The target was a thioredoxin domain-containing protein from Deferribacter.

Target sequence: MKKYLILLLIIFIADISYSSNRLSVKEYEGIIKGEKSDVIVVFWASYCPYCKKEIKELHENNLFLSKKNINVILVAIDKIESSAKRAYKKLNVNYPFYLASEELVNHINARFVPITAVYNKKGELVDIAPGYKTFDEILEMLKE

Starting minibinder sequence: DVERRLRIFREFLERQIAFVEEHLGGRARERRLRELRRHLAKFDALGEAGLQEFLQSASPFPDDFQ

Predicted structure:
Amino acid sequence: MKKYLILLLIIFIADISYSSNRLSVKEYEGIIKGEKSDVIVVFWASYCPYCKKEIKELHENNLFLSKKNINVILVAIDKIESSAKRAYKKLNVNYPFYLASEELVNHINARFVPITAVYNKKGELVDIAPGYKTFDEILEMLKE
Amino acid sequence: DVERRLRIFREFLERQIAFVEEHLGGRARERRLRELRRHLAKFDALGEAGLQEFLQSASPFPDDFQ
Repeated sequence: MKKYLILLLIIFIADISYSSNRLSVKEYEGIIKGEKSDVIVVFWASYCPYCKKEIKELHENNLFLSKKNINVILVAIDKIESSAKRAYKKLNVNYPFYLASEELVNHINARFVPITAVYNKKGELVDIAPGYKTFDEILEMLKE
Repeated sequence: DVERRLRIFREFLERQIAFVEEHLGGRARERRLRELRRHLAKFDALGEAGLQEFLQSASPFPDDFQ
């Protein structure tokens, strides 16, 4: 049995596990820039009813978002990964879903959720606000 | 624990103001700072009844924060 074949399999497994783990600040910024569109990011938690309300309102307006080429990304702050995954599944939305690292939570100051951050096509932060936002309020955030 | 929750929320608002000052520009910066500073001032001015409502709220953002 060749040692290098086993080592290559271990490296491959580690890459898969790493890609499903929590976003660093650098990884988060890379995802935003990679969208090459206006991006709405919602920082949320499984225990946050107002977060779920905001996310559902975005989903109800998917036709408008699609027509304007605006992408939505969800970033959960839950310490327990399975809690976030179960809550995401129940939302039944098709937005990309990530978990935040402690570094990212501290960087955004995501101690109280929801936090809505909007980015332009260059990946630059346009606006950010804590607290529940209606769809119309989020659209206003995108205009600047 | 109650006093700690209030202190943590006030600190959160202060950190949001600092984040906006550092990372936003233009009209978004001005609008966001005005709103955050107004919310912080309303939080600091809460009387007994307002503090009880805040402590019992499912959300840390009272309706006035809108």

All structures and binding effects described here were predicted by a model, and experiments might show something different.

The first step, F9Y/Q16K/L36A, changed binder residues that lay against target F112 (F9) and P130 (Q16 and L36); Q16 also hydrogen-bonded to the backbone of target N109. The variant came out far behind the starting design in the prediction. It had no reliable pose, so any explanation is tentative, but added polarity and a shortened leucine may have weakened nonpolar packing.

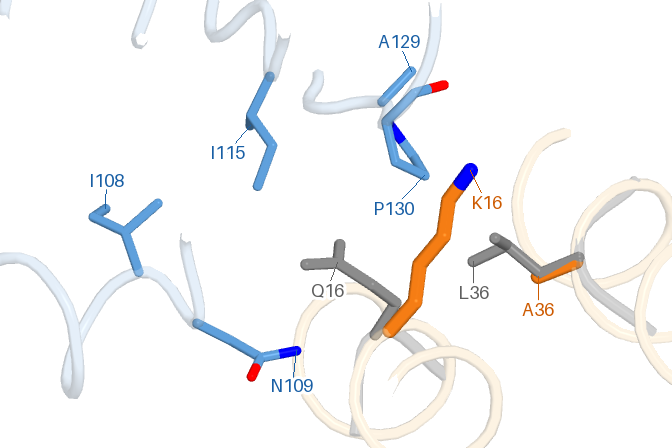
Q16K and L36A overlaid on the earlier pose near target N109 and P130, with old side chains gray, new ones orange and target residues blue. Only one of the repeated predictions is pictured each time, with dashes for its possible hydrogen bonds; only those that persist from model to model count as bonds in the text.

Step 2 applied F19R/L24Q/A28D to the starting design, where F19 and L24 covered target L125 and I128, and A28 sat against target D127 and E144. Predicted binding was much weaker, and the binder could not be placed with confidence. Polar groups probably suited the nonpolar patch poorly, and an aspartate at 28 would have faced acidic neighbors.

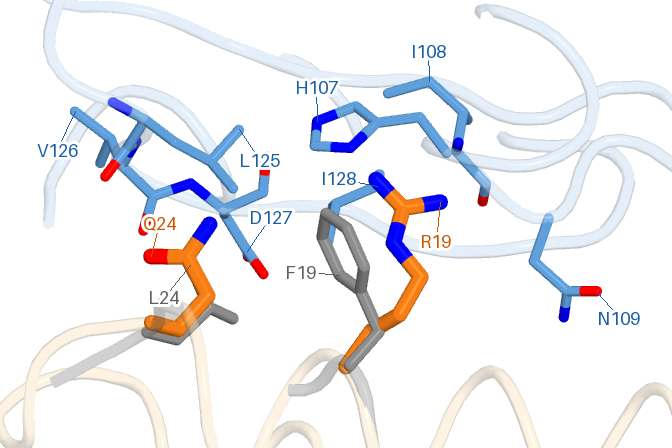
F19R and L24Q laid onto the earlier pose, near target L125, D127 and I128.

In step 3, F19Y/V20Q, the binder's F19 had rested on target L125 and I128, while V20 only grazed I128. The variant ranked worse. Y19 traded L125 for target I108, and Q20 hydrogen-bonded to the I128 backbone. Burying polar groups at this hydrophobic site may have cost more than the new bonding returned.

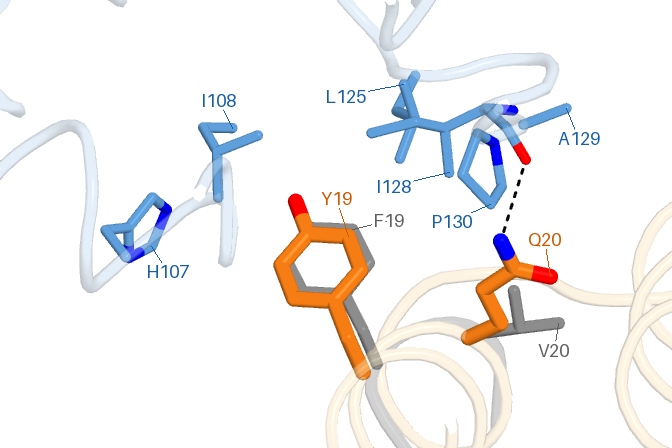
F19Y and V20Q with target I108, L125 and I128.

Step 4 combined F9N/R32E/S59N. Binder F9 had contacted target F112, R32 had formed a salt bridge with target D127, and S59 had touched target Y50. The modelled interaction got much weaker. The binder adopted a different pose, with E32 paired to target R111 and N9 making no lasting contact. Reversing the charge beside D127 and removing a nonpolar partner of F112 plausibly undermined the original arrangement.

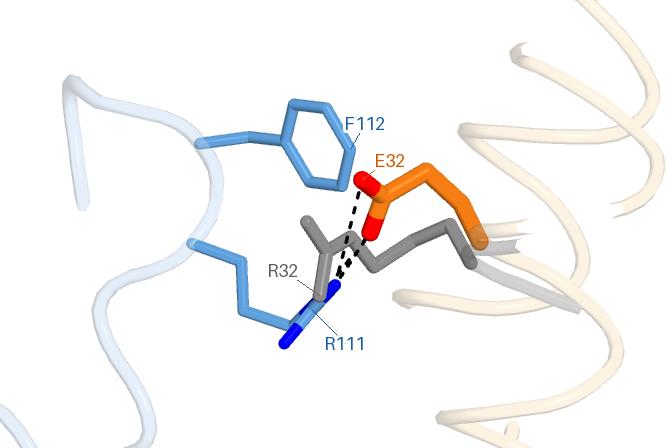
R32E near target R111 and F112, with the old binder laid onto the new pose.

F12W/R15Y followed in step 5. Binder F12 had packed against target N109, F112, I115 and P130, and R15 had lain on N109, close to the like-charged target R111. This was a poorer predicted binder. Y15 hydrogen-bonded to the backbone of target H107, but W12 lacked the I115 contact, and binder F19 lost target L125. The larger ring may have seated less well.

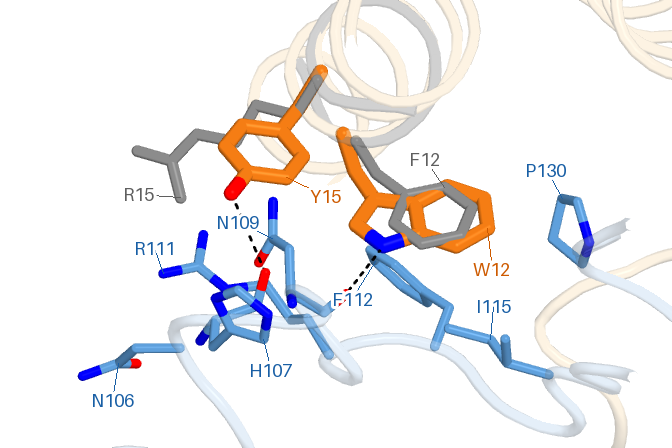
F12W and R15Y among target H107, N109, F112, I115 and P130.

Step 6 tested L24E/R27G. The binder's loop residue L24 had touched target L125, D127 and I128, whereas R27 in helix 2 just reached target E144. The pair ranked far worse and yielded no dependable pose. Glutamate could have been repelled by D127, and glycine could have destabilized the helix.

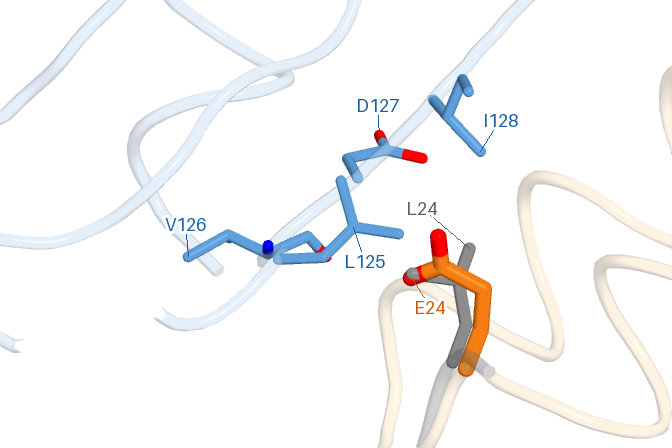
L24E overlaid on the earlier pose beside target L125, D127 and I128.

Step 7, I8W/Q16K, replaced a binder isoleucine resting on target F112 and the glutamine bonded to the backbone of target N109. Predicted binding was weaker. W8 touched both R111 and F112 of the target, and K16 hydrogen-bonded to the backbone at I108 and N109. These contacts did not explain the decline, although partly burying the lysine's charge could have been costly.

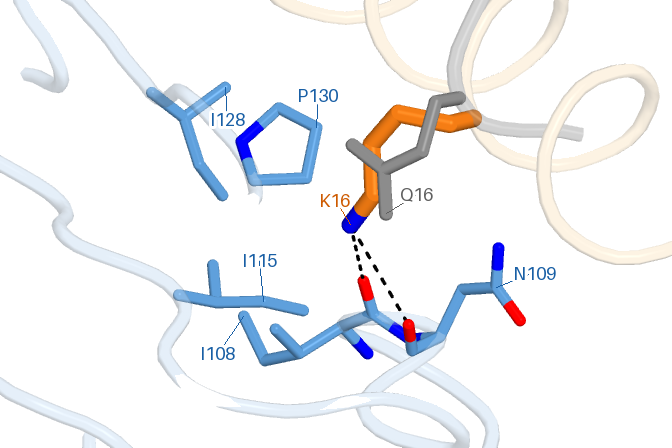
Q16K with target I108, N109 and P130.

In step 8, L24K/S59R put positive charges where the binder had met target L125, D127 and I128 (L24) and target Y50 (S59). The design came out far behind in the prediction. Its pose shifted: K24 only brushed L125, R59 stayed on Y50, and binder F61 left target F112 and G131. The long, charged side chains apparently disturbed packing in both regions.

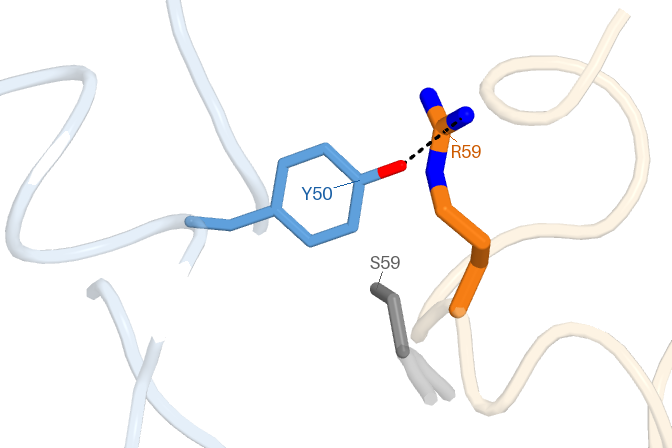
S59R beside target Y50.

Step 9 enlarged the binder's side chains with F19W/A28Y, at positions facing target L125 and I128 (F19) and D127 and E144 (A28). It produced a much poorer predicted binder. Yet W19 kept its partners and hydrogen-bonded to the backbone of target H107, while Y28 bonded to the backbone of target K143 and E144. The contacts left the loss unexplained; crowding was one possibility.

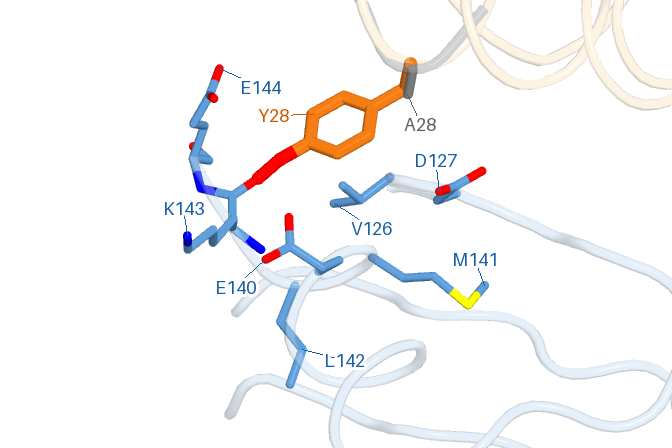
A28Y near target V126, D127, K143 and E144.

Step 10, R15S/R32H, removed the binder arginines that lay on target N109 and paired with target D127, respectively. The modelled interaction became far weaker, with no trustworthy pose. Histidine is shorter than arginine and mostly uncharged, so the D127 salt bridge was probably lost, and serine would have covered little of N109.

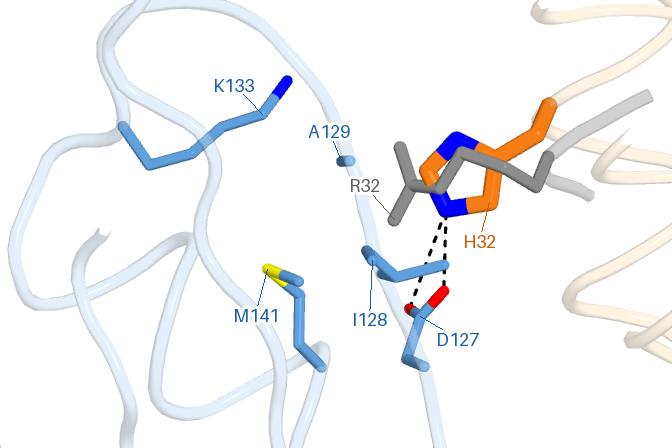
R32H near target D127, A129 and K133.

Step 11 introduced F9L/S57Q/F61R, still in the starting design. Binder F9 had touched target F112, S57 had made no persistent contact, and F61 had lain across target F112, P130 and G131. Predicted binding was much stronger, and this variant became the best design so far.

The pose shifted. R61 formed a salt bridge with target E102 and hydrogen-bonded to the backbone of target I77 and R111, despite the positive target K79 nearby. Q57 packed on G131 and made a main-chain hydrogen bond with target Y132. L9 stayed on F112, now joined by binder F54, and binder Q56 and S59 engaged target Y50 and Y47. Anchoring the binder's C-terminal segment probably drove the gain, though no substitution was tested alone.

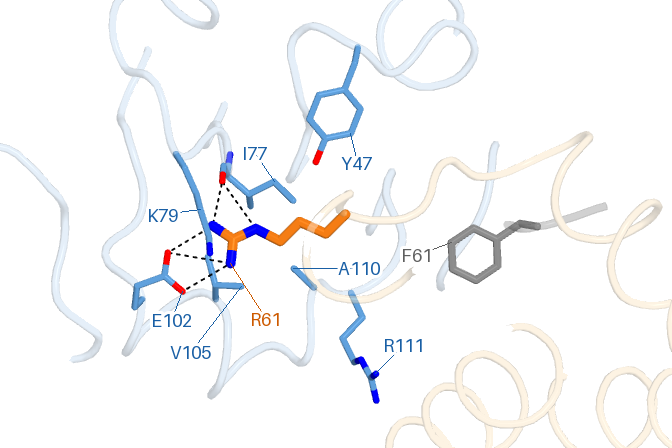
F61R near target I77, K79, E102 and R111, with the old binder laid onto the new pose.

Step 12 added A28G/R32Y/R61A to this new design, in which A28 and R32 met target D127 and R61 paired with target E102. The result ranked far worse, and no pose could be assigned reliably. Neither replacement for arginine could form a salt bridge, and glycine may also have loosened helix 2.

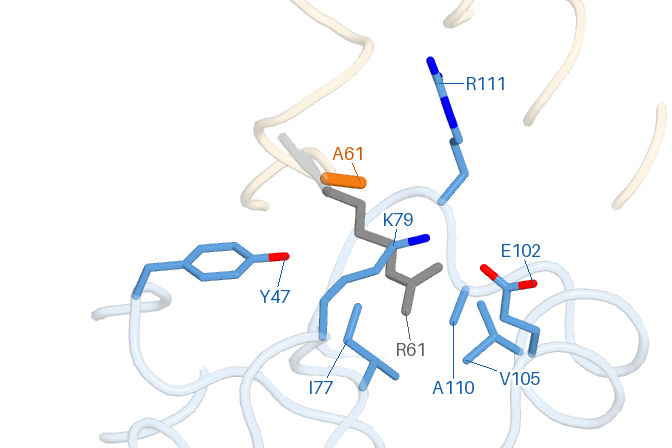
R61A near target I77, K79 and E102.

Step 13 was E11N/L24Q/L36M. Binder E11 had grazed target R111, L24 had covered target L125, D127 and I128, and L36 had rested on target P130. Predicted binding was essentially unchanged, and the substitutions were not kept. Q24 retained L125 and hydrogen-bonded to D127 and the backbone of target V126, perhaps offsetting lighter contact at 36 and the separation of binder F12 from target N109. Position 24 could therefore accept a neutral polar residue, at least in this setting.

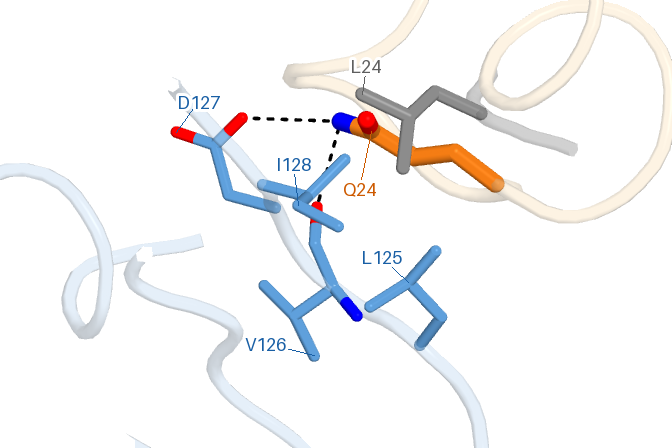
L24Q with target L125, V126 and D127.

In step 14, R15H/P60R/R61F altered binder residues that had hydrogen-bonded to target N106 and N109 (R15), rested on target F112 (P60) and paired with target E102 (R61). The variant was a far poorer predicted binder. H15 lost the hydrogen bonds, and R60 still touched F112. F61 kept the main-chain bond to target R111 but lost the salt bridge and the bond to target I77, suggesting that bulk could not stand in for arginine's polar tip.

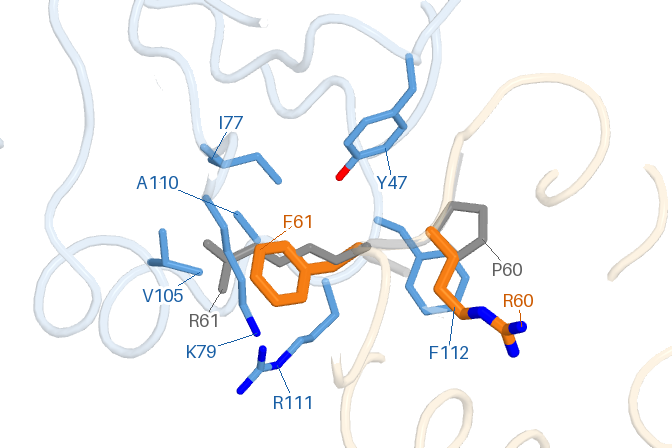
P60R and R61F near target I77, K79, R111 and F112.

Step 15 made V20L/H23L/L55Q. Binder V20 and H23 had only skimmed target I128 and L125, while L55 in helix 3 had packed against target F112. The modelled interaction weakened sharply. The new leucines remained peripheral, Q55 had no stable target contact, and binder F19 lost L125. Removing nonpolar cover from F112 was a likely contributor.

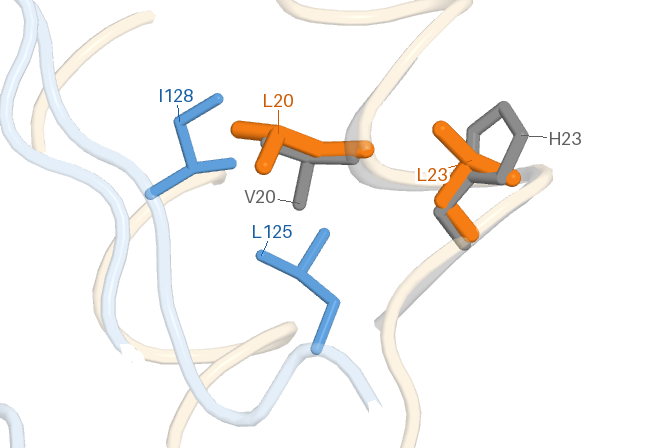
V20L and H23L near target I128 and L125.

Step 16, I8V/F12K/F65W, changed binder residues that all touched target F112, with F12 also reaching target N109, R111 and P130. It came out far behind the best design so far in the prediction. V8 and W65 no longer held contact with the target, and K12 kept only R111 and F112. The nonpolar cluster had thinned, and the lysine probably suffered from lying beside a positive residue.

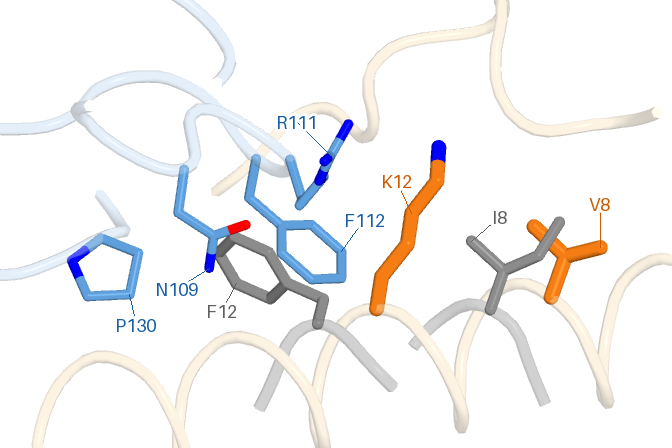
I8V and F12K near target N109, R111, F112 and P130.

L24E/Q57H/P60K made up step 17. Binder L24 had lain on target L125, D127 and I128, Q57 had met target G131 and Y132, and P60 had touched target F112. Predicted binding was far weaker, and the pose was uncertain. An acid next to D127 may again have been unfavorable, and losing proline may have left the C-terminal loop too flexible.

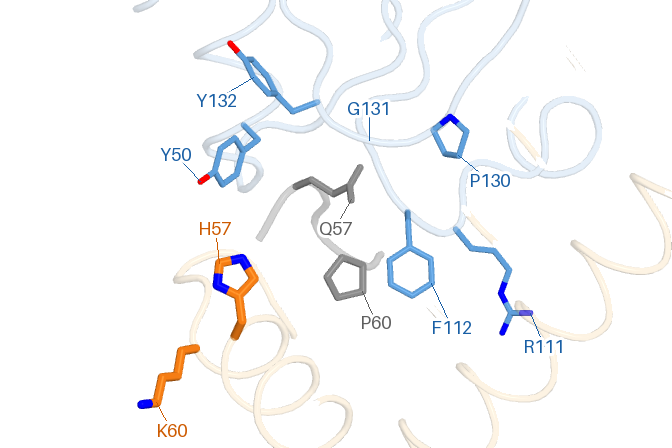
Q57H and P60K overlaid on the earlier pose, near target F112, G131 and Y132.

Step 18 tested F43L/D63E. Binder F43 in helix 2 had no regular contact with the target, and D63 formed a salt bridge with target K79. The variant ranked better and became the best design so far. L43 remained off the interface and E63 kept the salt bridge, while binder F12 gained target I115 and R61 lost target V105. These small differences did not clearly explain the gain, which may have reflected glutamate's longer reach or altered packing within the binder.

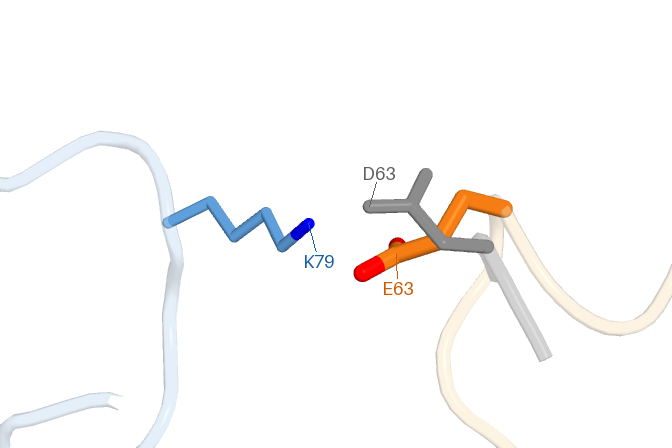
D63E beside target K79.

The step 18 design was the best overall, carrying F9L/F43L/S57Q/F61R/D63E. It ranked far better than the starting design, and its interface was predicted with confidence.

Final minibinder sequence: DVERRLRILREFLERQIAFVEEHLGGRARERRLRELRRHLAKLDALGEAGLQEFLQQASPRPEDFQ

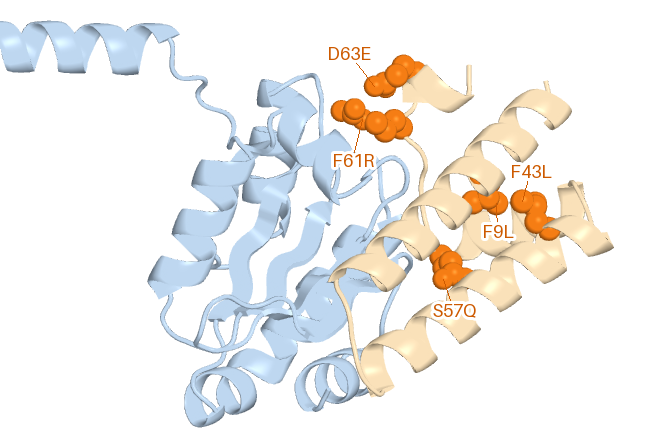
The whole final complex, with the target pale blue, the binder pale orange and side chains that differ from the start as orange spheres.

Since every step changed several residues, preferences at single positions remain inferences. The predictions favor nonpolar cover for target F112, supplied by binder I8, L9, F12, F54, P60 and F65, with leucine also retained at 55. They favor phenylalanine at binder 12, reaching target I115 and P130, and at 19, over target L125 and I128. Binder position 24 appears to need an uncharged side chain, with leucine or glutamine tolerated, and alanine fared best at 28.

Around this packing, the predictions favor binder arginines at 15 for hydrogen bonds to target N106 and N109, at 32 for target D127, and at 61 for target E102 and the I77 backbone. Binder E63 complements target K79, E35 pairs with target K133, and E11 and D64 pair with target R111. Main-chain hydrogen bonds from binder 57, 59 and 61 to target Y132, V113 and R111 hold the C-terminal segment in the model.

The predictions argue against charges at binder 12, 16, 19 and 24, polar replacements around target F112, and removal of those arginines or P60. Larger aromatics at binder 8, 12, 19 and 28 also appeared only in poorer predicted binders, even when they added contacts.